Substitutions in a minibinder against a retrotransposon gag domain-containing protein

The target is a retrotransposon gag domain-containing protein from Pterygota, possibly just one domain of it.

Target sequence: MMLTEPGAVPEGSRVRMKPPHFDGKSSWTNYIRQFEAAAKANGWAPEEKATALTLTLRGDATDILQTLSPNEQEDYEALVKHLELRYGQTHLEHVYHSQLKNRCQKSNETLQEFEADIARLVRLAYPATPTTVMERLAQDRL

Starting binder sequence: SSLAKALDEALEEQIKGMLKDVISQVKIAMKLIKNDSVSPEAKELAKEAVKELVKEFINDAQTLLNQISDPEKRERVAKSIVKEFLEELKKIFN

All structures and binding changes described here are computed predictions, with nothing measured at the bench.

The first design is A49Q, in the binder's second helix. Its affinity for the target is estimated to be close to that of the starting binder, which stays the running best. Ala49 rests against target Leu55, but the glutamine variant cannot be placed reliably, so how the longer side chain would fit is unclear.

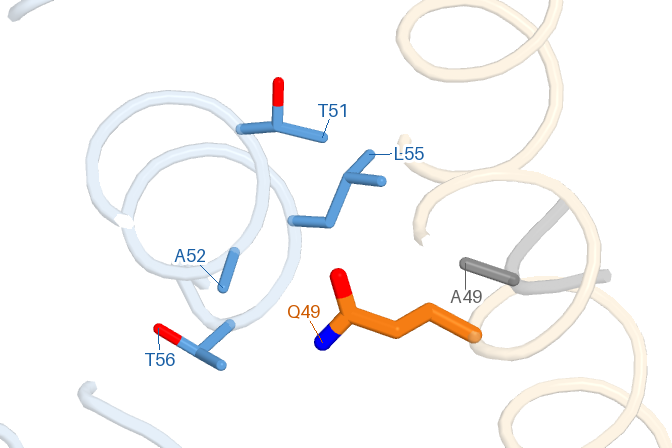
A49Q beside target Thr51, Ala52, Leu55 and Thr56, with the old side chain gray, the new one orange and target residues blue. Here and below, any dashes link polar atoms that lie close in one sampled model; the discussion ignores those that don't recur across predictions.

Variant L3F, in the first helix, is predicted to behave as a compromised binder. Leu3 only grazes target Leu137 and Asp140, and the variant has no dependable modelled complex, so the contacts do not explain the loss.

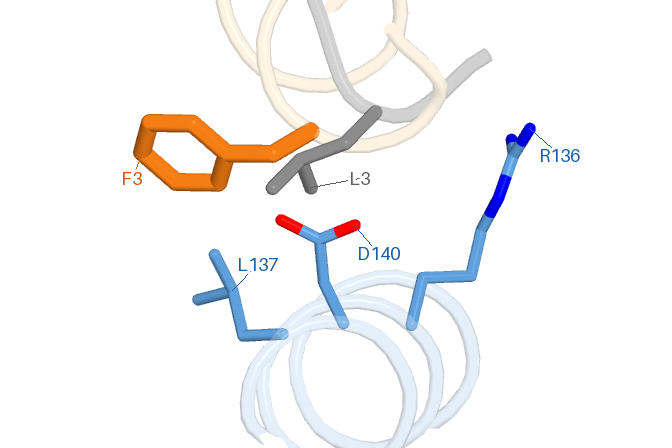
L3F laid onto the earlier pose, near target Arg136, Leu137 and Asp140.

Predicted affinity class for L32V: compromised. Leu32, late in the first helix, lies against target Glu48 and Thr51. The variant's placement is uncertain, but a shorter, beta-branched valine may reach that surface poorly and suit the helix less well.

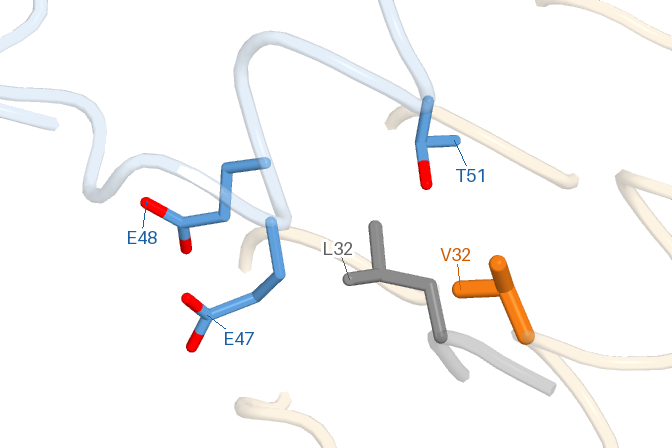
L32V with target Glu47, Glu48 and Thr51.

The L3F/N35S variant's affinity is estimated to be lower than that of the running best. Binder loop residue Asn35 hydrogen-bonds to target Glu47, and no trustworthy pose shows whether serine could do likewise. L3F already ranks lower alone, so N35S cannot be blamed separately.

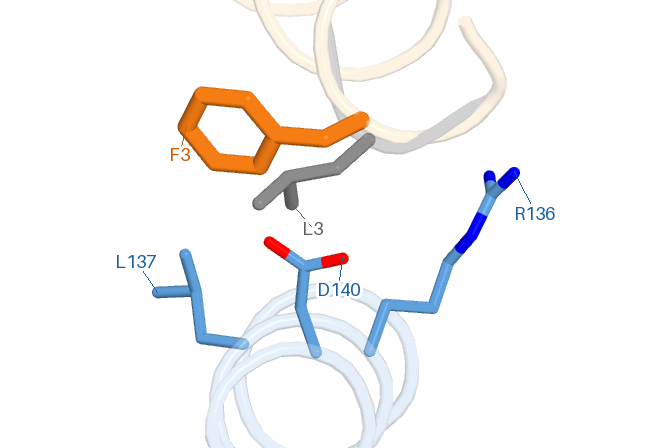
L3F from L3F/N35S, laid onto the earlier pose near target Arg136, Leu137 and Asp140.

Variant S24I is modelled as an improved binder and becomes the running best. Ser24, in the first helix, hardly reaches target Leu65 and Gln66, whereas isoleucine packs against both, probably burying more nonpolar surface. Elsewhere, the backbone of binder Gly17 gains a hydrogen bond to target Gln66, while that of binder Ser39 loses one to target Glu48.

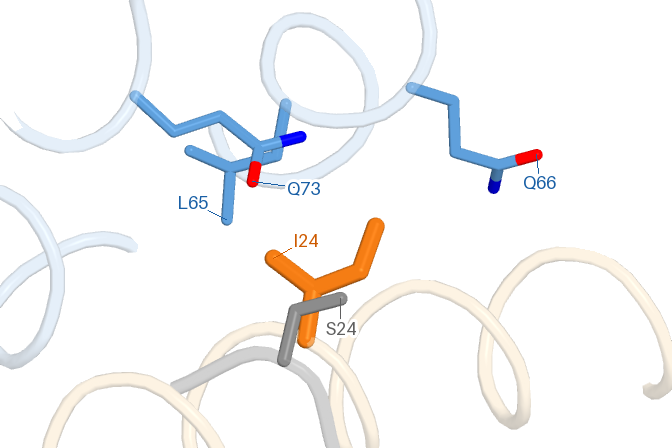
S24I with target Leu65, Gln66 and Gln73.

Predicted affinity class for V38A: greatly improved, so it is carried forward with S24I. This loop position only brushes target Glu48 with either side chain. However, its neighbor Ser39 recovers the backbone hydrogen bond to Glu48 and adds another. The smaller alanine may let the loop settle against that carboxylate.

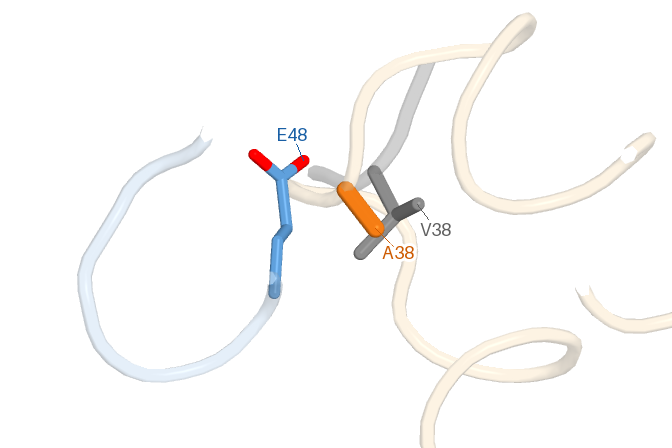
V38A with target Glu48.

The E41S variant's affinity is estimated to fall below that of the running best. Glu41, early in the second helix, leans on target Arg16, while serine instead touches and hydrogen-bonds to target Glu48. The binder also docks differently, so in this background the new bond may not repay what the rearrangement costs.

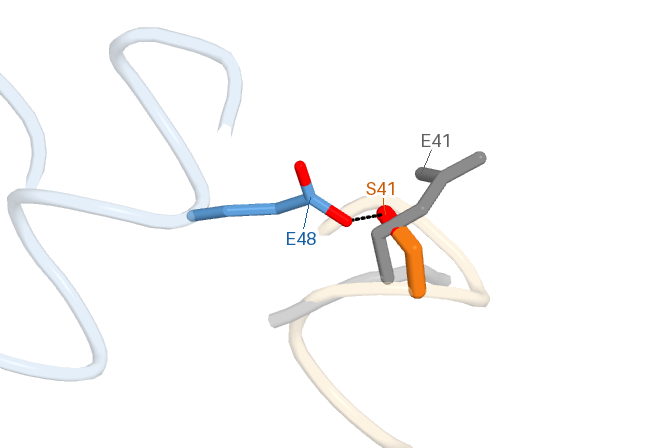
E41S with target Glu48, the old binder laid onto the new pose.

Variant K20N/L53E is predicted to behave as a severely compromised binder. In the first helix, Lys20 lies against target Gln66, but asparagine finds no lasting partner. In the second, Leu53 packs against target Arg58, and glutamate makes a salt bridge there instead. The pose changes as well. Lost packing could matter at either site, and the two effects cannot be separated.

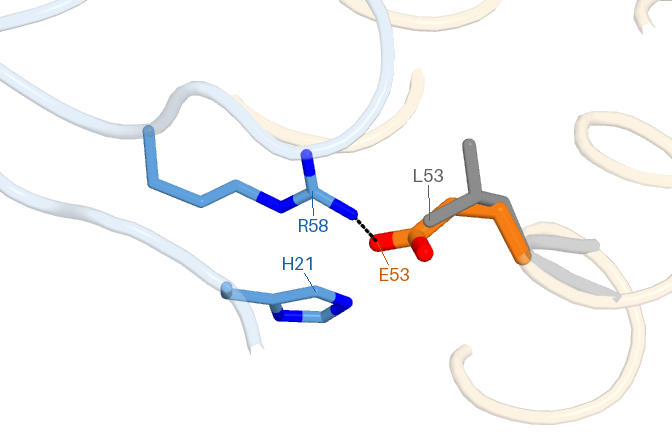
L53E with target His21 and Arg58, the old binder laid onto the new pose.

Predicted affinity class for E41W/E52Y: compromised. Trp41 keeps the contact with target Arg16, adds target Asn42 and Trp44, and hydrogen-bonds to the target's Met17 backbone. Further along the second helix, Tyr52 merely rests on target Arg58, where Glu52 forms salt bridges with both Lys18 and Arg58. Losing those charge pairs may outweigh the added packing, though neither substitution is tested alone.

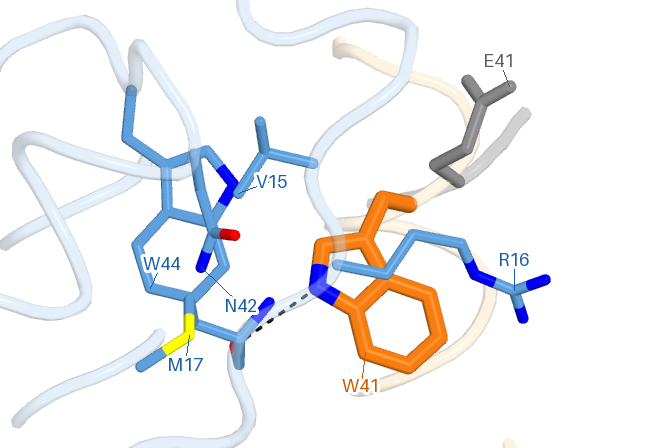
E41W with target Val15, Arg16, Met17, Asn42 and Trp44, the old binder laid onto the new pose.

The V22T variant's affinity is estimated to be far lower than that of the running best. Neither residue at this first-helix position touches the target consistently, so direct contacts offer no explanation. The pose does change, and one guess is that a polar hydroxyl disturbs the binder's own packing.

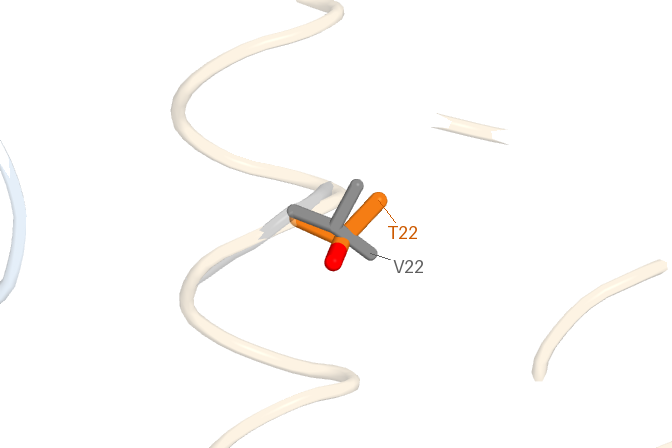
V22T, the old binder laid onto the new pose, with no target residue near enough to draw.

Variant L32M is expected to behave as a binder equivalent to the running best and is not kept. Leu32 now contacts only target Thr51. Methionine also reaches target Glu47 and Glu48, and binder Leu45 picks up target Ala52. A flexible chain of similar size seems tolerated, but the extra contacts bring no evident benefit.

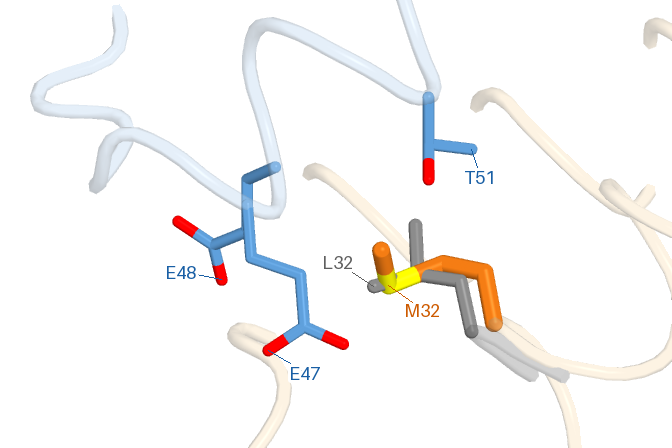
L32M with target Glu47, Glu48 and Thr51.

Predicted affinity class for I24Q: compromised. Glutamine leaves the isoleucine's partners, target Leu65 and Gln66, to touch and hydrogen-bond with target Gln73. The backbone bond from binder Gly17 to target Gln66 also disappears. Together with S24I, this suggests that nonpolar packing serves this position better than a polar group.

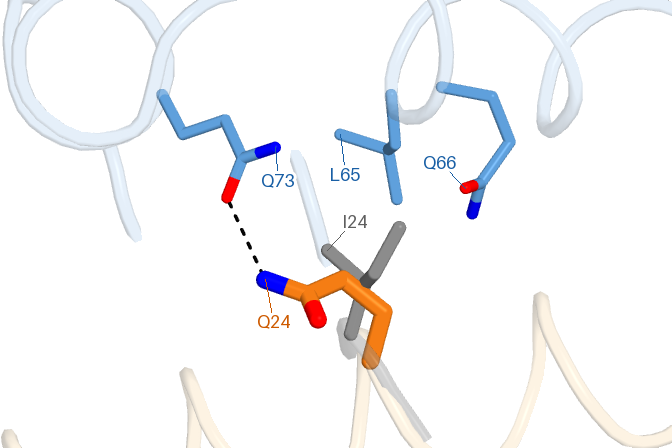
I24Q with target Leu65, Gln66 and Gln73.

The L32F variant's affinity is estimated to be lower than that of the running best. Phenylalanine keeps leucine's contact with target Thr51 and adds target Thr54 and Leu55, but in a different pose. Given the valine and methionine results, the site appears to prefer a fairly long aliphatic chain to a short branch or rigid ring.

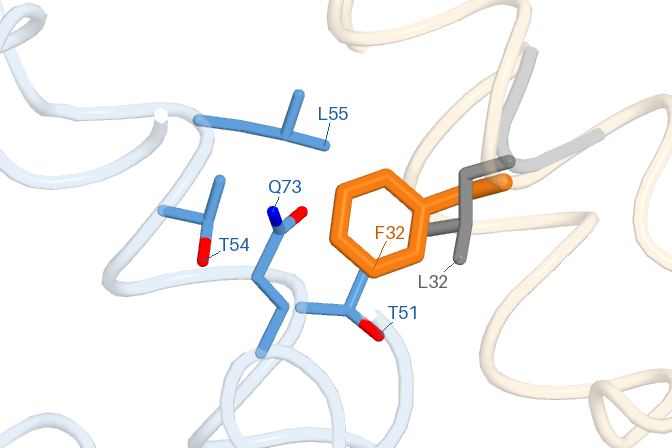
L32F with target Thr51, Thr54, Leu55 and Gln73, the old binder laid onto the new pose.

Variant A29W is modelled as a severely compromised binder. Ala29, in the first helix, sits directly against target Leu55, and the tryptophan variant yields no reliable complex. Where a methyl group already meets the target, there is probably no room for an indole.

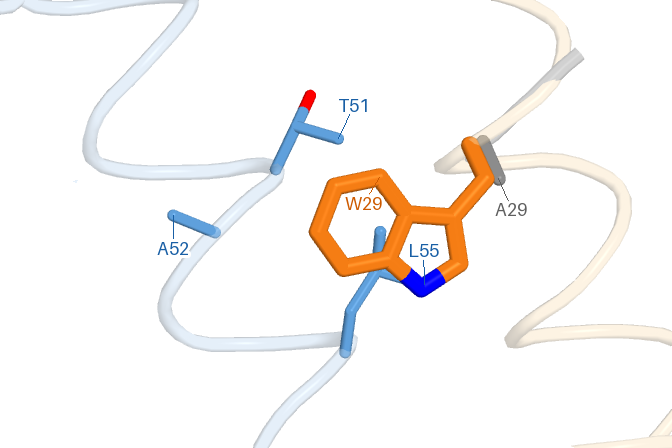
A29W laid onto the earlier pose, near target Thr51, Ala52 and Leu55.

Predicted affinity class for D21N: improved, making this the running best. Asp21, in the first helix, contacts target Thr62 and hydrogen-bonds to target Gln66, but sits near the target's negatively charged Asp63. Asparagine hydrogen-bonds to all three, and binder Leu45 gains contact with target Lys18. The neutral amide likely removes repulsion and supplies a hydrogen-bond donor while keeping nearly the same shape.

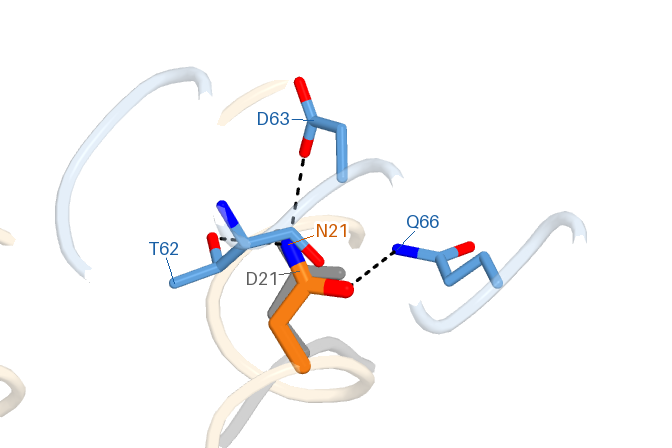
D21N with target Thr62, Asp63 and Gln66.

The E41S/L45F variant's affinity is estimated to be higher than that of the running best, and both substitutions are kept. Glu41 gives up a salt bridge with target Arg14 and contact with target Arg16. Serine instead nestles against the target's Arg14 and Val15 and hydrogen-bonds to its Trp44 and Asn42 backbone. One helical turn along, Leu45 touches target Lys18 and Trp44, whereas phenylalanine spans target Pro19, Trp44, Ala52 and Leu55. Binder Ala42 and Glu44 gain contacts with target Trp44 and Val15 respectively, while binder Leu32 loses one with target Glu48.

The ring plausibly fills a hydrophobic patch while the small serine allows a close approach. E41S alone ranks lower in an earlier background and L45F is never tested alone, so the credit goes to the pair.

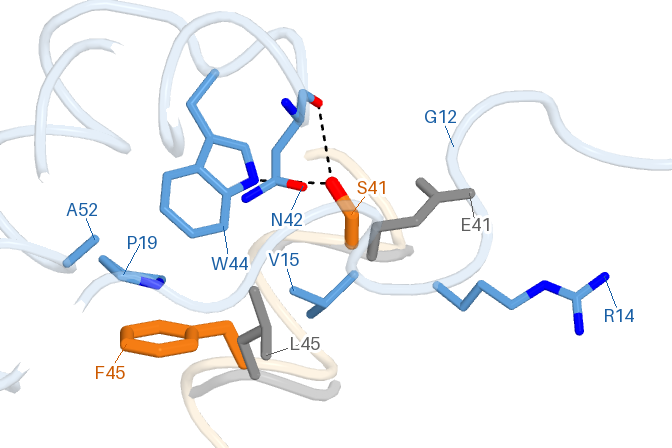
E41S/L45F with target Gly12, Arg14, Val15, Pro19, Asn42, Trp44 and Ala52.

Variant K31I is predicted to bind much like the running best and is not adopted. Lys31, in the first helix, forms a salt bridge with target Glu74, which isoleucine scarcely reaches. Binder Phe45 also loses contact with target Leu55. The charge pair seems to contribute little, perhaps because water competes for it.

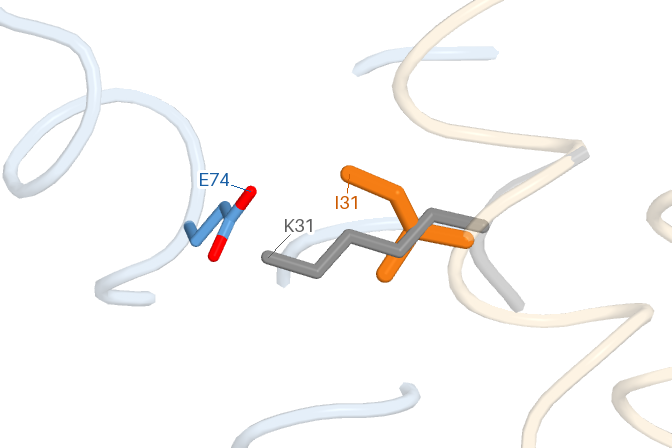
K31I with target Glu74.

Predicted affinity class for P40D/L53I: unaltered, so the running best stands. Pro40, at the start of the second helix, has no consistent partner, while aspartate forms a salt bridge with target Arg14. Ile53 keeps leucine's contact with target Arg58 and adds target Leu55. However, binder Phe45 and Glu56 lose their packing against Leu55 and Arg58 respectively, so gains and losses may cancel.

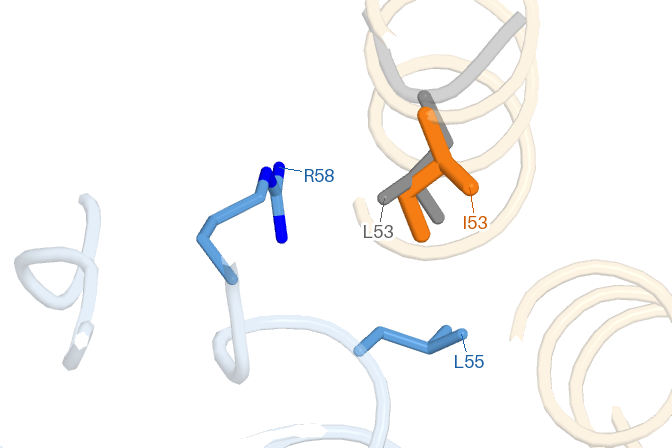
L53I with target Leu55 and Arg58.

The best design overall is D21N/S24I/V38A/E41S/L45F. It has a confidently modelled interface and is predicted to bind far better than the starting binder.

Final sequence: SSLAKALDEALEEQIKGMLKNVIIQVKIAMKLIKNDSASPSAKEFAKEAVKELVKEFINDAQTLLNQISDPEKRERVAKSIVKEFLEELKKIFN

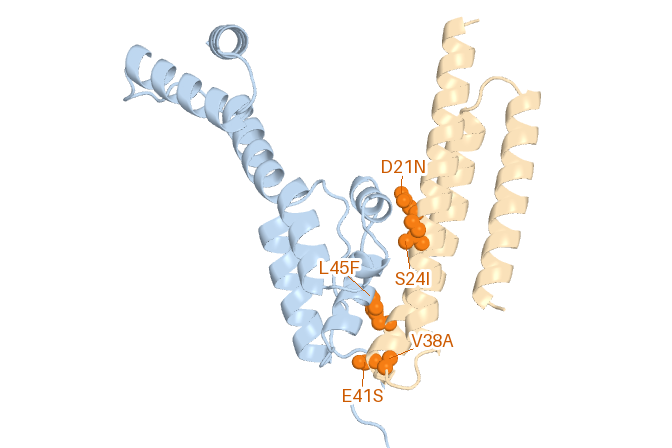
The final complex, with the target pale blue, the binder pale orange and side chains that differ from the start as orange spheres.

On the binder's first helix, the predictions favor a neutral amide at position 21 beside target Asp63 and a nonpolar branched residue at 24 against target Leu65 and Gln66. They also favor a small residue at 29 against target Leu55, and leucine or methionine at 32 against target Thr51. Binder Gln25, which hydrogen-bonds to the target backbone at Thr54 and Leu57, and binder Ile28, which meets target Thr51, Thr54 and Gln73, also carry the modelled interface but are never varied.

In the loop, the predictions favor alanine at 38, with Ser39 bonding to target Glu48. On the second helix, they favor serine at 41 together with phenylalanine at 45 around target Trp44. The best design also keeps Glu52, Leu53 and Glu56 around target Arg58, combining charge pairing with nonpolar contact.

The predictions argue against an acid at 21, threonine at 22, polar residues at 24, aromatic rings at 3, 29 or 32, and valine at 32. Extra contacts or a new salt bridge do not by themselves mean better predicted binding, particularly when the binder's pose changes with them.